# Fitting a nanobody to a DUF2487 domain: aromatic rings, charges and exposed backbone

How do you cover a greasy patch on a protein without stranding the polar groups around it? That was the problem at this site on a DUF2487 domain-containing protein from Thermoactinomycetaceae. Its helices and loops put phenylalanine, proline and valine among glutamines, charged side chains and exposed backbone. Burying the nonpolar groups can pay, but polar groups that lose their water need new partners.

Target sequence: MMKLCTVDDQEWQQVAPFVDTLILPVASCLMEQKQVPFQSLHRLERVAERVEQGLQGRVFLLPTIVDYGMAAELFRAVIHNTVQSLQKSGFAHLVVLTDEKHTHLGDDESLDSPVFSMITKVVSCEPTDDMWELEKHVREATESIVQNWQNSY

Starting nanobody (VHH): QVQLVESGGGLVQAGGSLRLSCAASGNISGPHMYGWYRQTPGSQRELVATIVNRAGGFAGNTNYVDSVKGRFTISGDNAKNTVYLQMSSLKPEDTAVYYCNLQILVVSRLTVDDYWGQGTQVTVSS

Modelled complex:
Amino acid sequence: MMKLCTVDDQEWQQVAPFVDTLILPVASCLMEQKQVPFQSLHRLERVAERVEQGLQGRVFLLPTIVDYGMAAELFRAVIHNTVQSLQKSGFAHLVVLTDEKHTHLGDDESLDSPVFSMITKVVSCEPTDDMWELEKHVREATESIVQNWQNSY
Amino acid sequence: QVQLVESGGGLVQAGGSLRLSCAASGNISGPHMYGWYRQTPGSQRELVATIVNRAGGFAGNTNYVDSVKGRFTISGDNAKNTVYLQMSSLKPEDTAVYYCNLQILVVSRLTVDDYWGQGTQVTVSS
């Protein structure tokens, strides 16, 4: 599993030439009166992990950036600055996996780069979703990533 | 097991050209990277160029050490399991033994199997 929290330096040194794609999960965790959106948070994380496992050897999974209820412009600036910094990372592709509250990241042309391709995939969360819905999100995100590799120079 | 056989070395005058070839025998499936390295007596092996083939089946990106950029070109033919190094505008300081390297990513373990050729001498006379 190629995750930032679990890969050590020796493993990374060997595999780094093969890894050119970052996966950045972006989630909302809006808590009120101890209501915590566990289902959507866990689904996003599981989709991200399953996508990494299916594309293991080329992708690197980053920790989730969580919006705990920031003002919209402030959170947008956090993501914008994060993406700009990652353009210097030496990776060629960024995949943003986000929830329904951050779909605007897919339409933000200020994130475009001629050297750094970026795609955004929305992982929706319904309270009644089952294993088939999870597998659908995994398949769709994986296919989008492979298509982006095919369309990139 | 994979075996690497280099060819194409020799003696050439400064400003001349040579093309090195490295043929790999054995089964190469999945992500892999070819590299050319060189070594002069008394020094460590130096990376010259790499070409990587990543997961997803796409022919990979190349990378070069600064001293050879614009003069050397690495290329591969996956159907023939062969990598080439086209060397142009050769200088006396390019004189070295050139080694072919192949790294094969074992995805299940996230480890690399590493293979080397025996080397071929390149001598650039002034």

All structures and binding outcomes here came from computer modelling, and none was measured. Numbering is sequential along each chain rather than by an antibody scheme. Each variant was made from the best design so far and compared with it. Mutations are always on the nanobody, and target residues are identified as such.

## D113Y

D113, in CDR3, had no steady contact with the target. With tyrosine there, computed binding went down.

Y113 found no partner either. Nearby, L105 lost target G57, while L110 traded target Q56 for E11 and V15. The cost was probably indirect, through the way the loop sat.

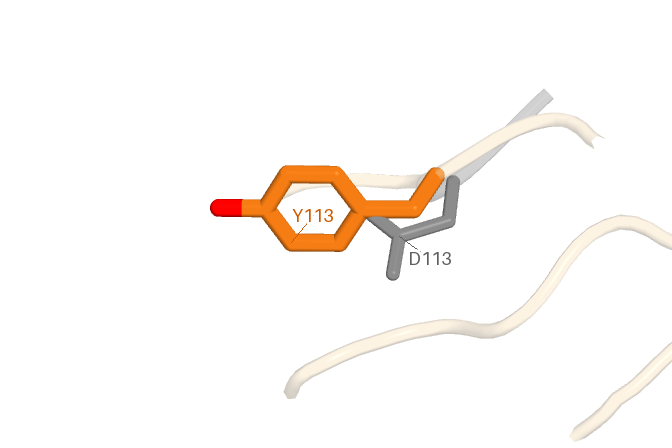
D113Y, with the old side chain in gray and the new one in orange; target residues are blue in the close-ups, but none is near enough to appear here. Throughout, dashed lines are the polar contacts of just the one model drawn; the text goes by what most predictions agree on, which may be fewer bonds.

## V112S

V112, in CDR3, rested against target Q14 and hydrogen-bonded to it through its own backbone. The serine variant was predicted to bind much worse.

S112 kept the backbone bond and added another hydrogen bond to Q14, but the packing disappeared. R54 also lost its bond to the target's P17 backbone. An exposed hydrogen bond competes with water, so it may have been poor compensation for valine's nonpolar contact.

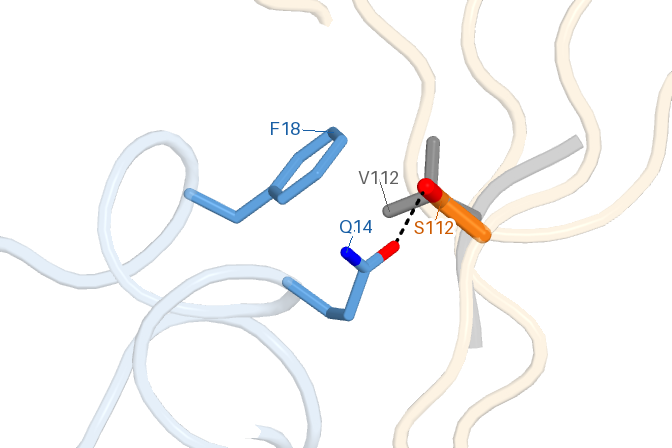
V112S beside target Q14 and F18.

## R54Y, A55G and V107R

R54, in CDR2, formed a salt bridge with target D20, hydrogen-bonded to the target backbone at P17 and F18, and lay against F18, D20 and R58. A55's backbone bonded to target R58, and V107, in CDR3, touched target Q56. Computed binding fell sharply.

Y54 retained contact with F18 and R58 but lost the salt bridge and the P17 bond. G55 made no lasting contact, while R107 bonded to the target backbone at G54 and Q56. The weakened CDR2 network was a plausible cause, though the mutations could not be separated.

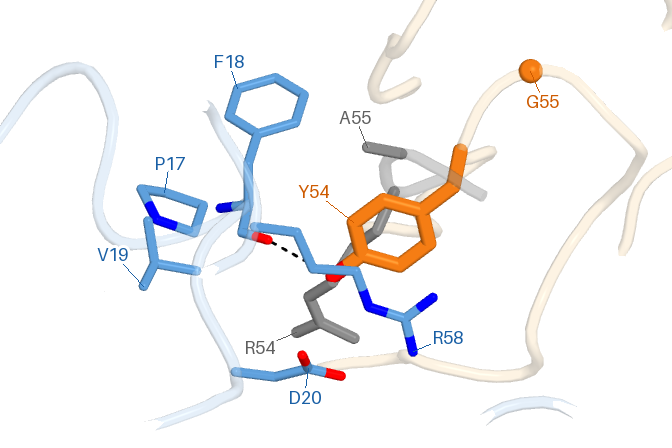
R54Y and A55G with target P17, F18, D20 and R58.

## R54Y, V107R and L110R

This variant replaced R54, the partner of target D20, together with CDR3's V107 and L110. Both of those touched target Q56, and L110 also reached target M2. It was predicted to bind far worse.

No reliable bound arrangement emerged, so there were no contacts to inspect. Removing the salt bridge while charging two nonpolar positions may have disturbed both loops.

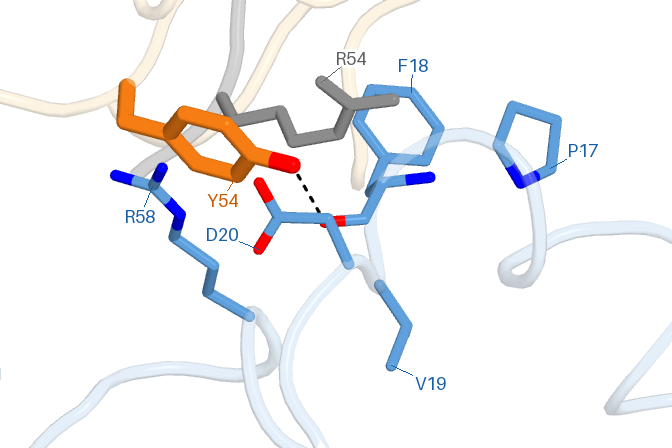
R54Y near target P17, F18, D20 and R58.

## N53Q, R54S and T111W

N53, in CDR2, only grazed target F18, R54 held the network around target D20, and T111, in CDR3, brushed target Q14. Computed binding went down a long way.

S54 touched only target R58, Q53 had no steady partner, and W111 remained marginal despite its size. P31, in CDR1, also lost F18. Serine lacks arginine's reach and charge, which probably contributed.

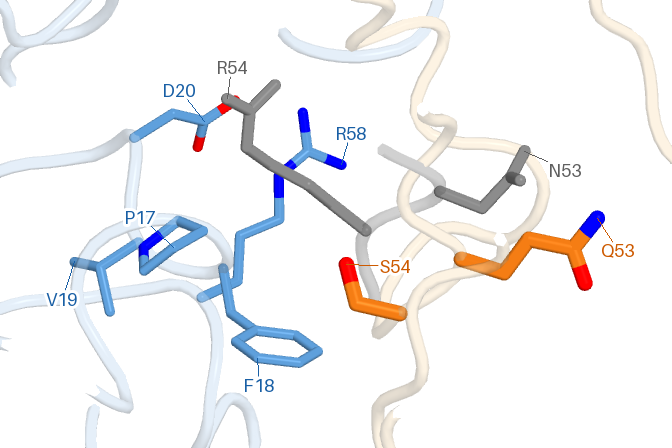
R54S and N53Q alongside target P17, F18, D20 and R58.

## T111H

T111, at the fringe of target Q14, was changed on its own. The histidine variant was predicted to bind worse.

H111 made similarly faint contact, so the contacts did not explain the decline.

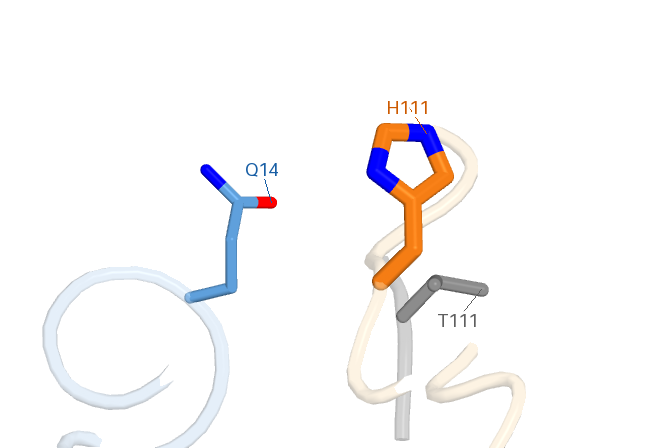
T111H next to target Q14.

## L105Y

L105, in CDR3, sat against target V15, F18 and G57. Tyrosine sent computed binding steeply down.

Y105 touched the same residues, but L110 lost both M2 and Q56 on the target. The larger, more rigid ring may have displaced the neighbouring part of the loop. An unchanged set of partners did not guarantee an equally good fit.

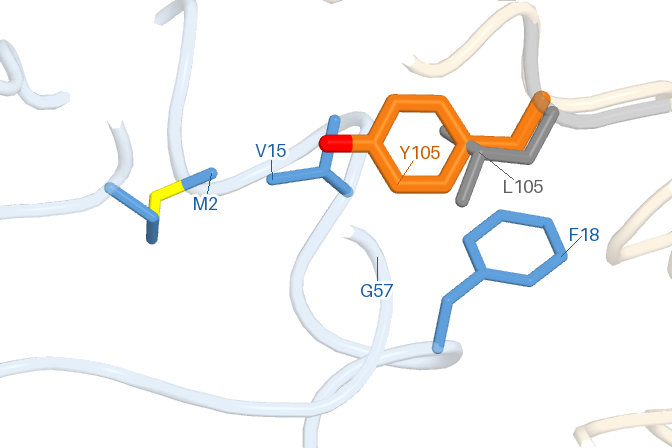
L105Y among target M2, V15, F18 and G57.

## A55V

A55 engaged target R58 through a backbone hydrogen bond. With valine, computed binding went up, and this became the best design so far.

V55 preserved that bond and added packing against target G57 and R58. Arginine has a hydrocarbon stem beneath its charged tip, so a small branched side chain could plausibly bury more surface here without disturbing the backbone.

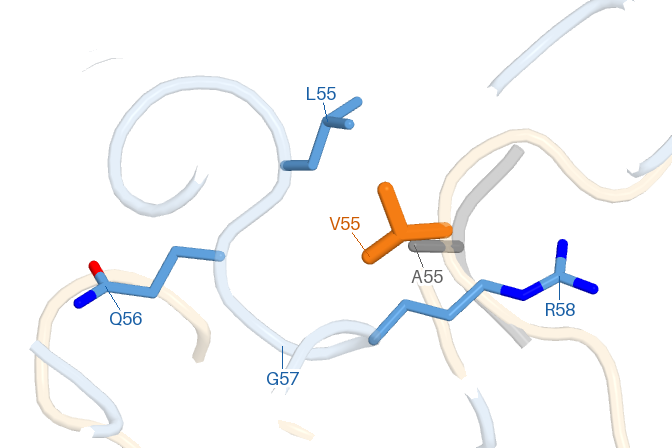
A55V beside target L55, Q56, G57 and R58.

## N53G, G56D and L110D

In CDR2, N53 skimmed target F18 and G56 skimmed target R58 and W149. L110 packed against target M2 and Q56. The combination was predicted to bind much worse.

The model could not settle on a trustworthy complex. Aspartate seemed a poor substitute for leucine beside a methionine, but either CDR2 mutation could also have contributed.

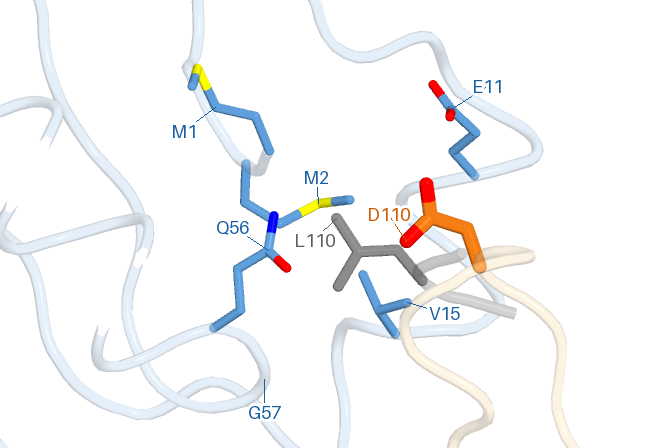
L110D with target M2, E11, V15 and Q56.

## R54Y, Q103E and V107R

R54 paired with target D20, although it also lay near the like charge of target R58. Q103, in CDR3, had only glancing contact with target F18, and V107 touched target Q56. Computed binding dropped heavily.

Y54 again lacked the salt bridge and P17 bond, and V55 lost its hold on target G57 and R58. E103 stayed peripheral, while R107 touched Q56 and bonded to its backbone. Any relief of repulsion from R58 was apparently outweighed by the losses.

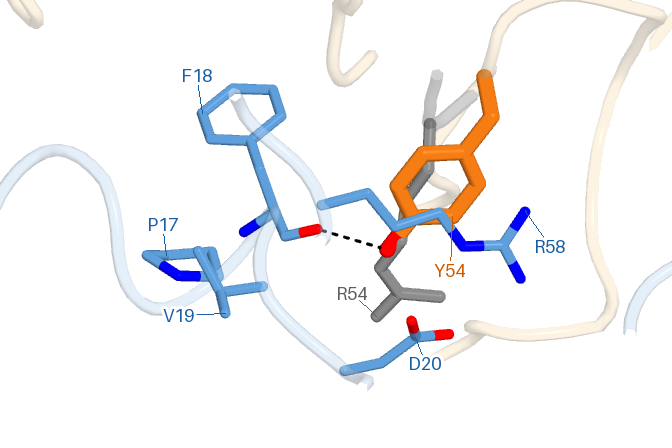
R54Y facing target P17, F18, D20 and R58.

## G56A, G57A and V107Y

The nanobody's G56 and G57 both lay at the edge of target R58, with G56 also grazing target W149. V107 touched only target Q56. This variant was predicted to bind better, and all three mutations were carried forward alongside A55V.

Y107 spread across target M2, E52, Q56 and G57 and hydrogen-bonded to E52. A56 packed against W149, while A57 stayed marginal. F58 gained target Y153 and L110 gained target E11, though V55 lost target G57. Tyrosine's broad ring and polar tip seemed well matched to this mixed surface, but the alanines may have helped too, perhaps by stiffening CDR2.

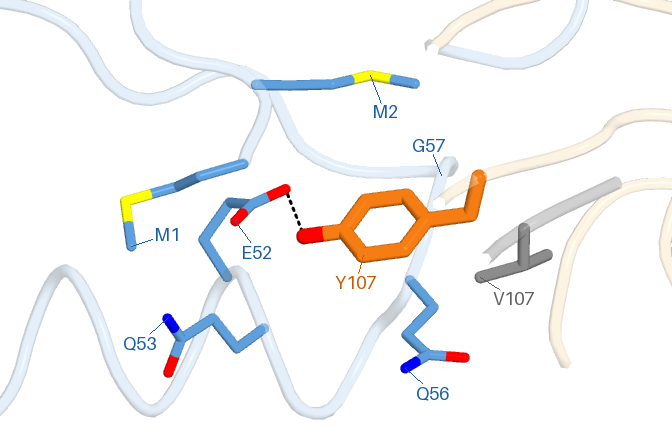
V107Y with target M2, E52, Q56 and G57.

## A56D

A56 now leaned on target W149. Aspartate left computed binding essentially unchanged, and alanine was kept.

D56 maintained the W149 contact, perhaps with its charge still in water. This suggested that aspartate at 56 had not been the main problem in the earlier combination with N53G and L110D, although the background differed.

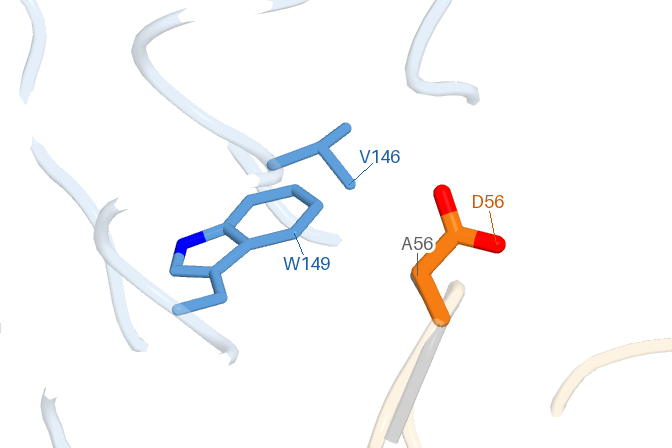
A56D near target V146 and W149.

## R54I, Y107F and V112I

R54 bridged to target D20, Y107 bonded to target E52, and V112 packed against target Q14 and F18, with a backbone bond to Q14. A large fall in computed binding followed.

The nanobody shifted position. I54 had no stable contact, F107 lost E52, and I112 kept only F18. V55 also let go of target R58. Losing polar anchors in both loops probably left the added nonpolar character with little to hold it in place.

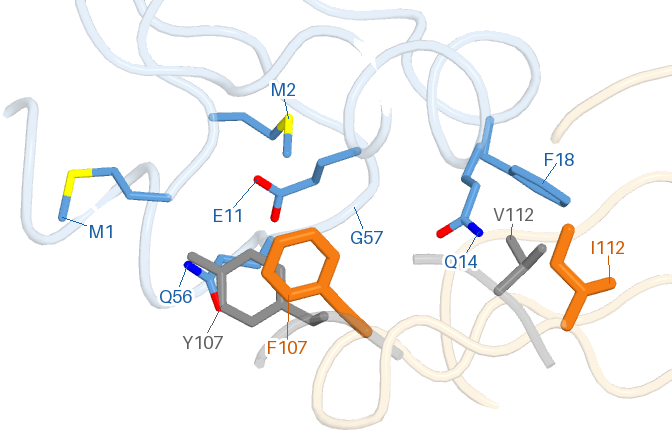
Y107F and V112I with target M2, Q14, F18 and Q56.

## R54G, F58L and L110Y

Besides the D20 partner R54, this variant replaced CDR2's F58, which lay on target Y153, and L110, which touched target M2 and E11. It was predicted to bind far worse.

The binding position moved, leaving G54 and L58 with only faint contacts and separating V55 from target R58. Y110 added target Q14 and V15, but that apparently could not offset the disruption of CDR2.

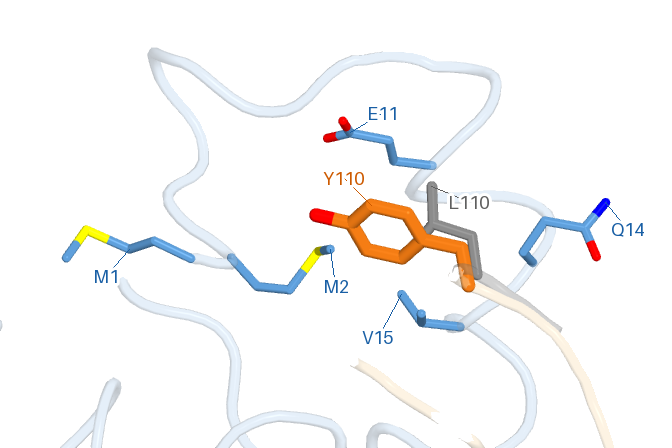
L110Y near target M2, E11, Q14 and V15, with the old binder superimposed on the new pose.

## R54L, Y107S and L110I

R54 was bonded to target D20 and the nearby backbone, Y107 covered the patch around target E52 and Q56, and L110 met target M2 and E11. Computed binding went far down.

The placement of this variant was too uncertain to interpret. Leucine could not form the salt bridge and serine could not cover tyrosine's area, so several losses may have compounded.

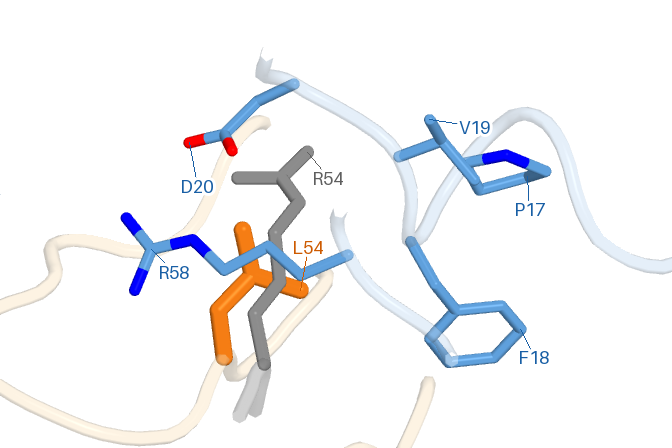
R54L beside target P17, F18, D20 and R58.

## P31Q, Y107H and V112N

P31 and V112 both packed against target F18, V112 also held target Q14, and Y107 reached from target M2 to E52. This variant was predicted to bind much worse.

Again, no dependable complex was found. Putting polar amides in place of nonpolar neighbours of F18 was a plausible liability, though the histidine's share was unknown.

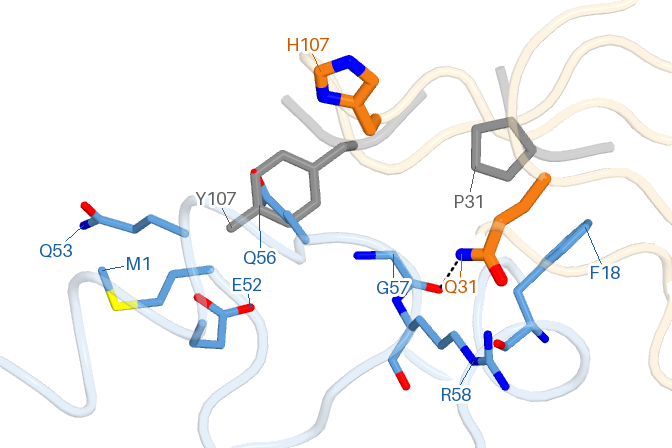
Y107H and P31Q with target F18, E52, Q56 and R58.

## H32D, Q103K and L110Y

H32, in CDR1, and Q103 were on the outskirts of target F18, while L110 touched target M2 and E11. Computed binding declined sharply.

K103 now packed against F18, and D32 remained marginal. Y110 bonded to the target's M1 backbone and touched E11 and V15. Meanwhile, the unmutated R54 lost its P17 bond and its packing on F18 and D20. The new contacts may have come at the expense of more useful ones.

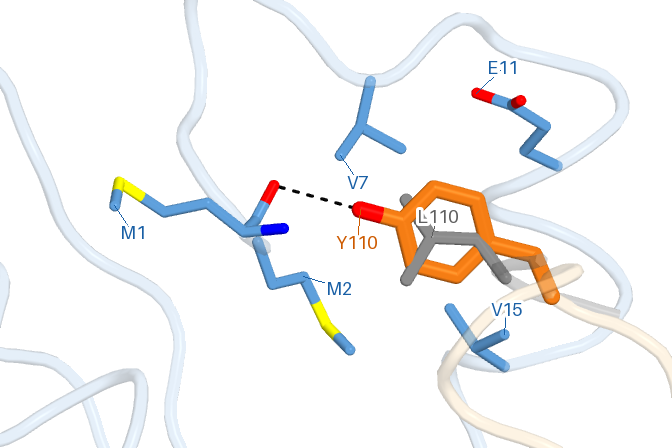
L110Y among target M1, M2, E11 and V15.

## A59Y

A59, in CDR2, packed against target Y153. With tyrosine, the design was predicted to bind far worse.

Y59 lost Y153 and merely brushed target F91, A92 and V115, while L110 lost target M2. The ring probably could not fit where the methyl group had.

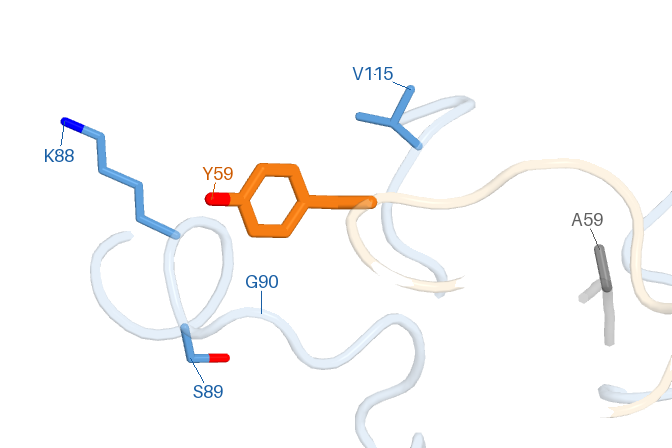
A59Y near target K88, S89, G90 and V115, with the old binder superimposed on the new pose.

## What this target wants from a binder

The best design overall carried A55V, G56A, G57A and V107Y. It was predicted to bind far better than the starting nanobody, with a confidently modelled interface.

Final sequence: QVQLVESGGGLVQAGGSLRLSCAASGNISGPHMYGWYRQTPGSQRELVATIVNRVAAFAGNTNYVDSVKGRFTISGDNAKNTVYLQMSSLKPEDTAVYYCNLQILVYSRLTVDDYWGQGTQVTVSS

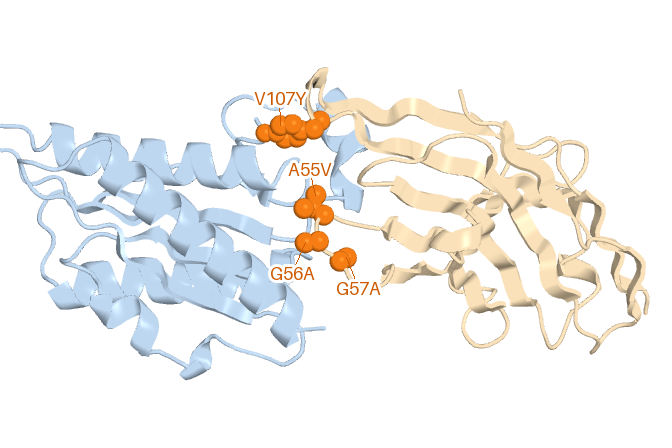
The final complex, with the target in pale blue, the nanobody in pale orange and side chains that differ from the start as orange spheres.

The predictions favored a nonpolar collar around target F18, supplied by P31, M33, V52, L105 and V112. Leucine was preferred to tyrosine at 105, and valine to serine at 112. Beside that collar, R54 paired with target D20 and bonded to the target backbone. Every variant replacing it had much lower computed binding, although each carried other mutations too.

Along CDR2, the models favored valine at 55 against target R58, alanine or aspartate at 56 against target W149, and a small residue at 59, which joined F58 on target Y153. In CDR3, the favored design had tyrosine at 107, covering the target's M2 and Q56 patch and bonding to E52, with L110 against target M2 and E11. T111 and the backbone of V112 bonded to target Q14.

The predictions argued against larger rings at 59, 105, 111 and 113, against swapping nonpolar contacts for polar or charged ones, and against combinations that disturbed the R54 network. They favored adding contact surface while leaving the existing hydrogen bonds and salt bridge in place.